# Antibody variants against bacterial ribosomal protein uL29

The target was the bacterial large ribosomal subunit protein uL29.

Target sequence: MNIVEIRALSDEDLLNSLEDQKEAVFNLRFQAATSQLEDMNAIRRTRRDIARIKLVVRERELAAQQGNQPSAPREKSKKGGKK

Starting antibody Fv: VH: QVQLVQSGAEVKKPGASVKVSCKAFGYSFTSYTLHWVRQAPGQGLEWVGWIRLKTGRTRYAQKFQGRVTMTRDTSISTAYMELSRLRSDDTAVYYCARANPLLNRALDSWGQGTMVTVSS VL: DIQMTQSPSSVSASVGDRVTIACQASQYIVSFLNWYQQRPGKAPQLLIYKGSSLASGVPSRFSGSGSGTDFTLTINSLQPEDFATYYCQQSVDTPFTFGGGTKLEIK

Co-folded model of the target and the binder:
């Protein structure tokens, strides 16, 4: 999943995708340990996707804090990511 | 090999409920999201919802909200879809399908389908 | 909800023909577009994901193209086993809606 695809996801789907990609790395590592993995670069690619998803999650968290933050975080707000 | 095996055909009267099962083989059951999709006779595919099998979290299409419940039993690698207050327009084949996170959530494995007939 | 519009609803073709099927999303879905084949009496099978990537075991005569809102499935050199119904689906946002389907019939 590239950065354009990741940025198209809602906040809920972004977090669900992060969980999904972490489970995918676990399965790929198990396949490698049992000599069933056909694509040895899949673990590396999936880890890069996790990093990209985490970046977008953090950007959206920061945008929510800047819009709201004299002293306490605002309860539930959907915000787009920014740098 | 990845396989999803569903329960057998059901015939129900309007107002009843149905519970369809989907048993998974050949992969780590809880590592994927499972979707339910239905197809009325001679019609197209309609998305019903998904369940995250690790957590039990669900999301349903709005038209089924309040009538559908998706659950799972991880000890037997089995997911369930229950549809209540059945109507004749709920007559359809109900499929379970596995979403693959490496394929942008494409449904890469499907059960054989379960025919549910709702008639008086 | 994102509406998925397929065209045509049916097509008649001969073995060896080239067939194209269009799918249009009501809003931008980037490349969260999947194609499925359903043979009569069978469950659907994944053909293409991410708009253009072939699923495992799918023959190279199948191809997908497009991004954003407009997508195309192409079957080059049609074979007897390709007579089926084809569905597009978006997987960007719930509900993960399908197109209305395109039935490919032998001429």
């Amino acid at each position: 999943m590239n950065i354009v695809e990741i940025r198209a996801l809602s906040d809920e789907d972004l977090l669900n995708s992060l969980e999904d990609q972490k489970e995918a790395v676990f399965n790929l590592r198990f396949q490698a340990a049992t000599s069933q993995l056909e694509d040895m670069n899949a673990i590396r690619r999936t880890r890069r996707d996790i990093a990209r998803i985490k970046l977008v999650v953090r950007e959206r968290e920061l945008a929510a804090q800047q819009g709201n933050q004299p002293s306490a975080p605002r309860e539930k707000s959907k915000k787009g990511g920014k740098k | 090999q990845v396989q999803l095996v569903q329960s057998g055909a059901e015939v129900k009267k309007p107002g009843a409920s149905v519970k369809v099962s989907c048993k998974a083989f050949g992969y780590s059951f809880t590592s994927y999201t499972l979707h339910w999709v239905r197809q009325a006779p001679g019609q197209g595919l309609e998305w019903v919802g998904w369940i995250r099998l690790k957590t039990g979290r669900t999301r349903y299409a709005q038209k089924f909200q309040g009538r559908v419940t998706m659950t799972r039993d991880t000890s037997i690698s089995t997911a369930y879809m229950e549809l209540s207050r059945l109507r004749s327009d709920d007559t359809a084949v109900y499929y379970c399908a596995r979403a693959n996170p490496l394929l942008n959530r494409a449904l890469d494995s499907w059960g054989q389908g379960t025919m549910v007939t709702v008639s008086s | 909800d994102i509406q998925m519009t397929q065209s045509p609803s049916s097509v008649s073709a001969s073995v060896g023909d080239r067939v194209t099927i269009a799918c249009q999303a009501s809003q931008y879905i980037v490349s969260f577009l999947n194609w499925y084949q359903q043979r009569p009496g069978k469950a659907p099978q994944l053909l293409i994901y991410k708009g253009s990537s072939l699923a495992s075991g799918v023959p190279s005569r199948f191809s997908g193209s497009g991004s954003g809102t407009d997508f195309t499935l192409t079957i080059n050199s049609l074979q007897p086993e390709d007579f089926a119904t084809y569905y597009c689906q978006q997987s960007v946002d719930t509900p993960f809606t399908f197109g209305g389907g395109t039935k490919l019939e032998i001429k």

All structures here were predicted, and each effect on binding was estimated from those models rather than measured.

## The arginines of VH CDR3 and CDR2

The first design, VH R105Y (numbered sequentially along each chain), ranked far worse than the starting antibody. The arginine, in CDR3, had rested against target D13 and formed a salt bridge with it. Tyrosine has no positive charge to offer an aspartate, which may explain the drop, but the variant could not be placed reliably on the target.

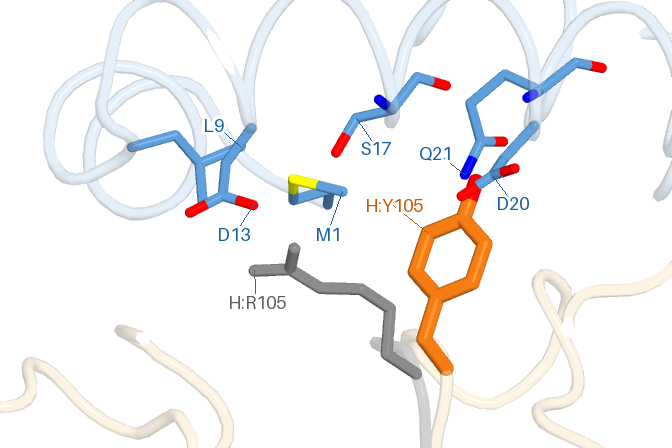
VH R105Y overlaid on the earlier pose near target D13, S17 and D20, with the old side chain gray, the new one orange and target residues blue. The close-ups each come from a single predicted structure, whose polar contacts are dashed; the text counts only contacts that most of the models share.

VH S28P/R52F also ranked far worse. VH S28, in CDR1, had only grazed target N27, whereas VH R52, in CDR2, had lain against target N16 and formed salt bridges with E19 and D20. Losing those charge pairs seemed the likelier cause, although with two changes and no trustworthy pose, the proline could not be ruled out.

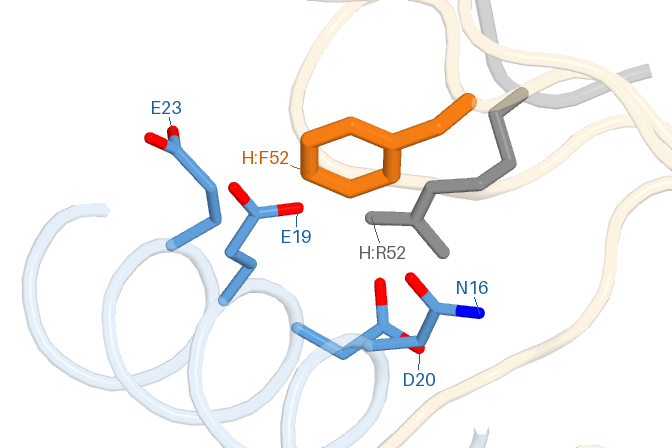
VH R52F beside target N16, E19, D20 and E23.

## VH CDR2 and VL CDR3

The design combining VH K54R/VL V92K ranked better and became the parent sequence, the one on which further changes were made. In CDR2, VH K54 had formed a salt bridge with target E23 alone. Arginine, with its broader charged group, reached both E19 and E23 on the same target helix. In VL CDR3, V92 had brushed target A8, L9 and D13, while the lysine settled against A8 and hydrogen-bonded to its backbone.

Nearby contacts moved too. VH W50 met target N16, VH R52 gained a salt bridge with target E23, and VH Y32 hydrogen-bonded to target N27, while VH S31 lost its bonds to E23 and N27. Either change, or both, could have produced the gain.

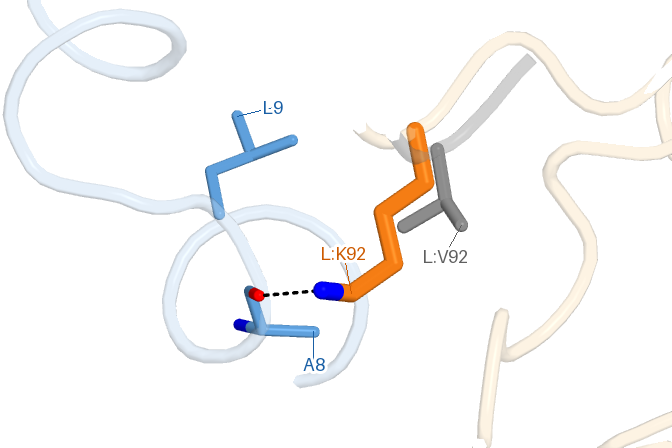
VL V92K next to target A8 and L9.

Against this new parent sequence, VH R52T/R105Y ranked far worse. VH R52 had paired with target D20 and E23, leaned on E19 and hydrogen-bonded to the backbone of N16. VH R105 had held target D13 and S17. No dependable pose emerged, plausibly because two positive charges had been removed from a surface facing several acidic side chains.

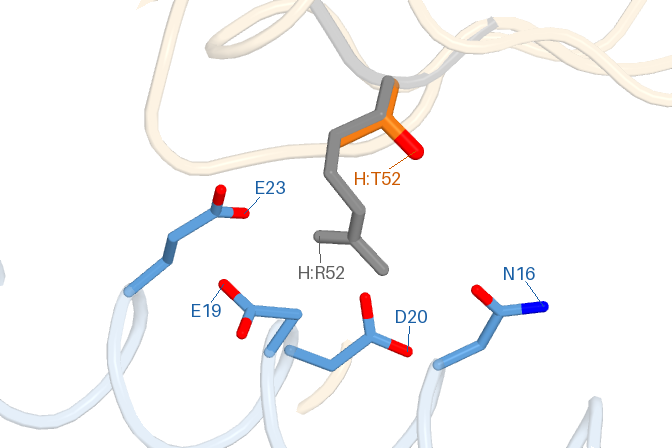
VH R52T overlaid on the earlier pose, with target N16, E19, D20 and E23.

VL K92S/T94S ranked worse. The short serine at VL 92 lost the lysine's hold on target A8 and only skimmed L9 and D13. VL S94 made a backbone hydrogen bond to target D13, which the threonine had hardly reached, but VH R105 lost its bond to target S17. The result suggested that the lysine was useful, without isolating it.

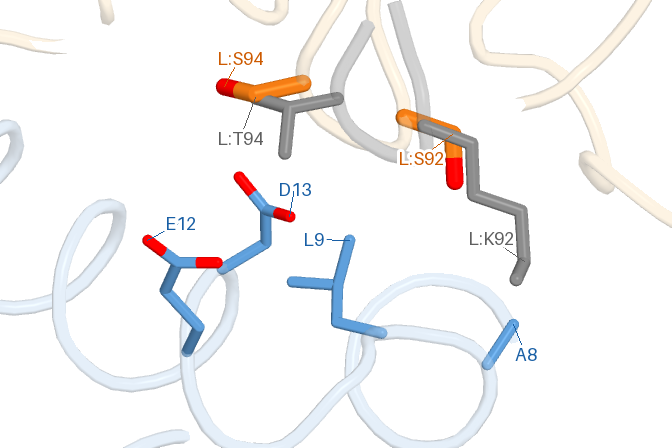
VL K92S/T94S alongside target A8, L9, E12 and D13.

A single change, VH R52N, also produced a design that ranked worse. Asparagine kept no stable contact with the target, so the salt bridges to D20 and E23 disappeared. VH S31 regained its hydrogen bonds to target E23 and N27, but VH Y32, W50 and R105 lost contacts with target N27, N16 and S17, respectively. A short, neutral amide apparently could not replace the reach and charge of arginine.

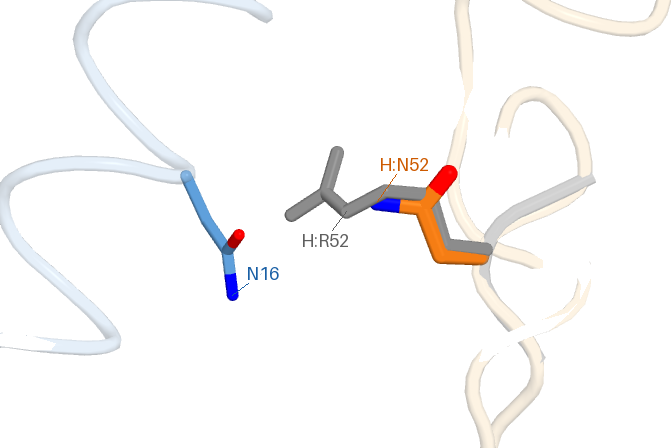
VH R52N near target N16, with the earlier binder overlaid on the new pose.

With VH S31K/R54H, the design ranked worse than the parent sequence. The lysine in CDR1 lay against target E23, F26 and N27, all of which serine had only brushed. The histidine, however, scarcely reached target E23 and made neither of the arginine's salt bridges. Histidine is shorter and mostly uncharged at neutral pH, so the lost charge pairing probably outweighed the added packing.

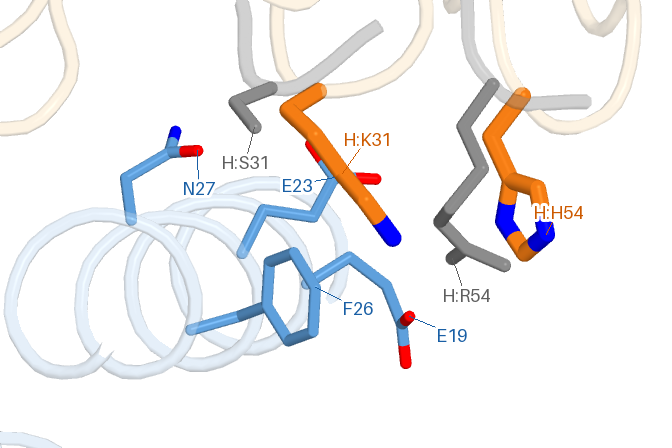
VH S31K/R54H with target E19, E23, F26 and N27.

VH R54G/VL V30A ranked far worse. Glycine left nothing to pair with target E19 and E23, and VH W50 came away from target N16. In VL CDR1, valine had rested on target E5, which the smaller alanine hardly reached. Thinning two separate parts of the interface may account for the size of the drop, and glycine may also have loosened its loop.

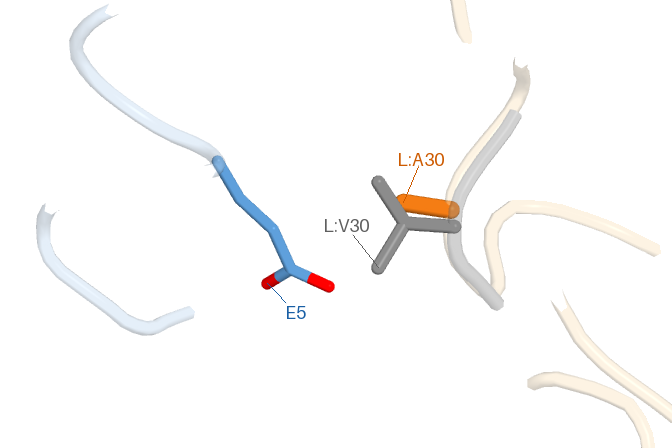
VL V30A near target E5, with the earlier binder overlaid on the new pose.

## The tip of VH CDR3 and the neighboring loops

On its own, VH L102T ranked worse. Leucine had nestled against target A24 and L28, a nonpolar patch spanning a turn of helix. Threonine made only glancing contact with A24, and the hydrogen bond from VH Y32 to target N27 was lost as well. The patch appeared to suit a longer, hydrophobic side chain.

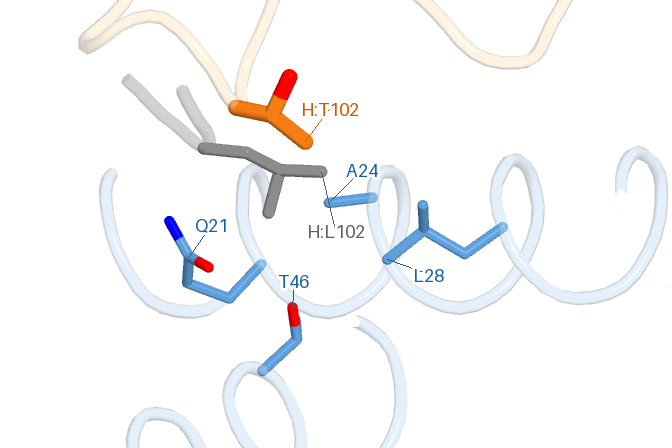
VH L102T among target Q21, A24, L28 and T46.

The next design carried VH R52Y/VL T94N and ranked worse. Tyrosine merely skirted target E19 and D20, and VL N94 stayed as marginal near target D13 as the threonine had been. VH R54 also lost its salt bridge to target E19, while VH W50 and R105 let go of target N16 and S17. Bulk without charge seemed a poor substitute at VH 52, though the VL change may have contributed.

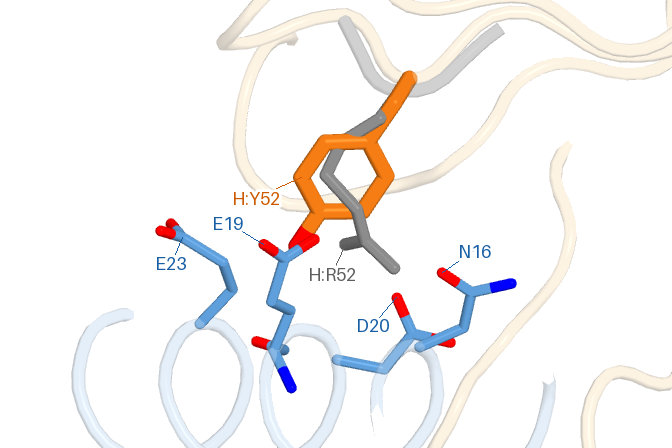
VH R52Y facing target N16, E19, D20 and E23.

VH R52S alone likewise ranked worse. Serine made no lasting contact with the target, and although VH L102 gained a contact with target T46, VH R105 again lost its bond to target S17. Every design that replaced VH R52 had fallen behind, whether the substitute was small, polar or aromatic. That pointed to a need for a long, positive side chain opposite this acidic cluster.

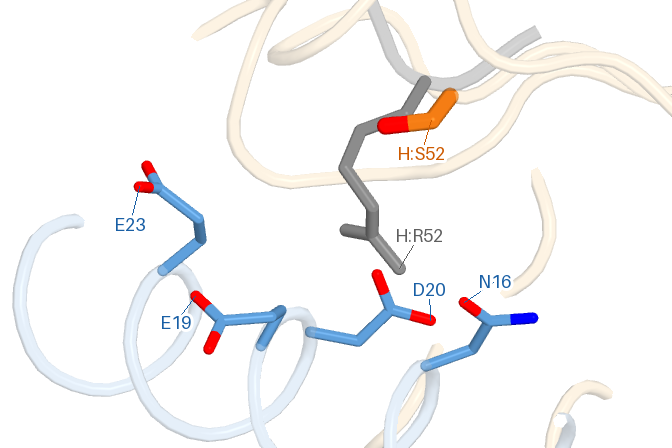
VH R52S with target N16, E19, D20 and E23.

## The CDR1 loops and VL CDR3

VH S31N/VL D93R ranked far worse. Locally, both changes looked attractive. The asparagine leaned on target F26, which serine had only grazed. VL D93 had sat near the like charge of target D13, whereas arginine formed a salt bridge with it and also touched target K82.

However, the whole pose shifted. Despite new VH contacts around target E23 and F26, VH R54 lost its salt bridge to E23, VH P101 its backbone hydrogen bond to target Q21, and VH W50 its contact with target N16. The rearrangement probably cost more than the new charge pair supplied.

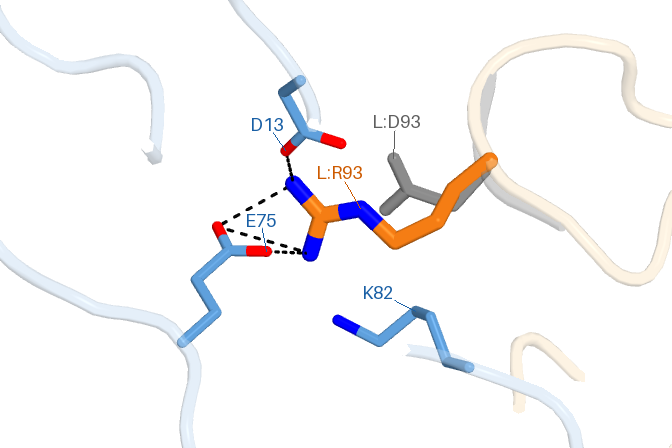
VL D93R with target D13, E75 and K82, the earlier binder overlaid on the new pose.

The pairing VH T30Y/VL V30K ranked worse. VH T30 had lightly touched target E23, and tyrosine found no steady partner. The VL lysine turned a packing contact with target E5 into a salt bridge, but again the pose moved. VH S28 and S31 met target F26 and VH T33 bonded to target E23, while VH R54 lost its bridge to E23 and VH P101 lost target D20 and Q21. Here too, disturbed central contacts seemed to outweigh a new salt bridge.

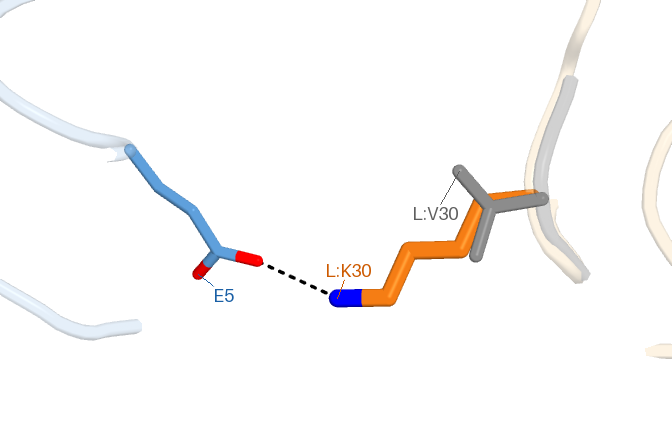
VL V30K beside target E5, with the earlier binder overlaid on the new pose.

VH S28I ranked better and was carried into the parent sequence. Serine had only just reached target N27, while isoleucine fitted against target F26, N27 and F30. Because this change was made alone, the gain belonged to it. The likely reason was that a branched hydrophobic side chain covered part of the two aromatic rings while the existing contacts stayed in place.

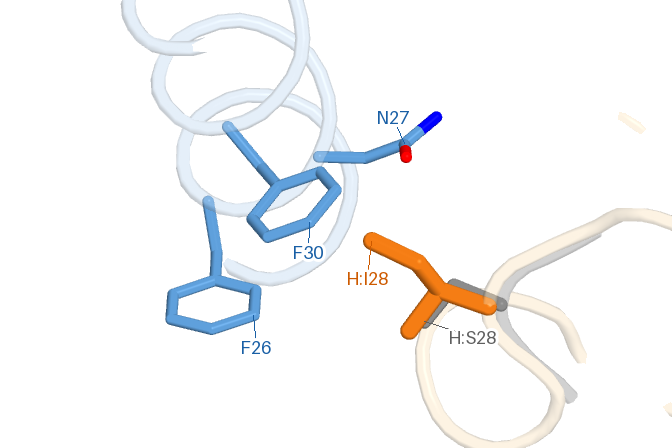
VH S28I next to target F26, N27 and F30.

## The CDR2 loops at the rim

Added to that parent sequence, VH R59S/VL A55Q ranked better, and both changes were kept. VH R59 had formed a salt bridge with target E12, which serine hardly touched. VL 55 had no steady target contact as either alanine or glutamine. The contacts did not explain this gain, and neither change was tested separately.

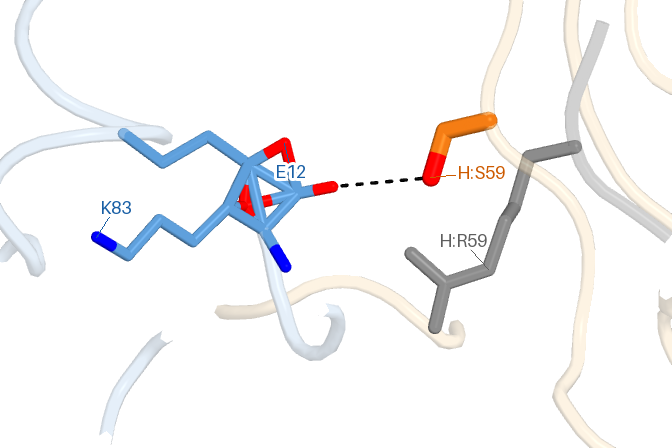
VH R59S with target E12 and K83.

## The whole interface

The best design overall carried VH S28I/K54R/R59S and VL A55Q/V92K. It ranked far better than the starting antibody, and its interface was predicted with confidence.

Its sequence: VH: QVQLVQSGAEVKKPGASVKVSCKAFGYIFTSYTLHWVRQAPGQGLEWVGWIRLRTGRTSYAQKFQGRVTMTRDTSISTAYMELSRLRSDDTAVYYCARANPLLNRALDSWGQGTMVTVSS VL: DIQMTQSPSSVSASVGDRVTIACQASQYIVSFLNWYQQRPGKAPQLLIYKGSSLQSGVPSRFSGSGSGTDFTLTINSLQPEDFATYYCQQSKDTPFTFGGGTKLEIK

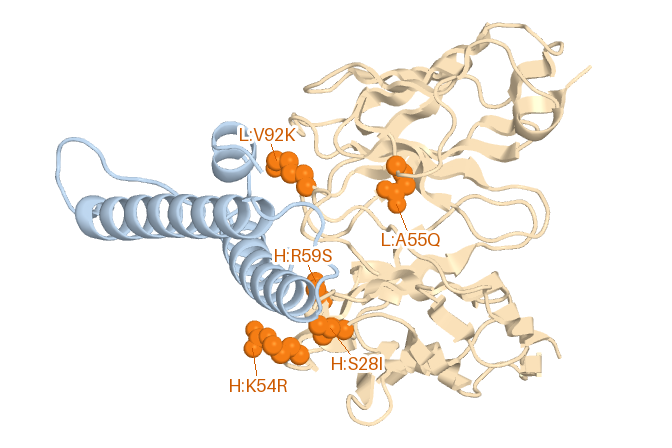
The whole final complex, with the target pale blue, the binder pale orange and the side chains that differ from the start shown as orange spheres.

The predictions favored long, positive side chains opposite the target's acidic helix: arginines at VH 52 and 54 for target E19, D20 and E23, and at VH 105 for target D13. Single changes supported VH 52 and 105, while the evidence for VH 54 came from paired changes. So did the evidence for lysine at VL 92, which reached the backbone of target A8. Not every salt bridge was needed, since the best design did without the one to target E12.

Beside these charges, the models preferred hydrophobic side chains large enough to reach nonpolar patches: leucine at VH 102 for target A24 and L28, and isoleucine at VH 28 for target F26 and F30. VH Y32, W50, P101 and N104 and VL F32 also contacted the target, but were never varied.

The predictions argued against neutral replacements for the three central arginines and against a small, polar residue at VH 102. They also disfavored the designs with a positive charge at VL 30 or VL 93, in which a new salt bridge came with a shifted pose and the loss of established bonds to target Q21 and E23.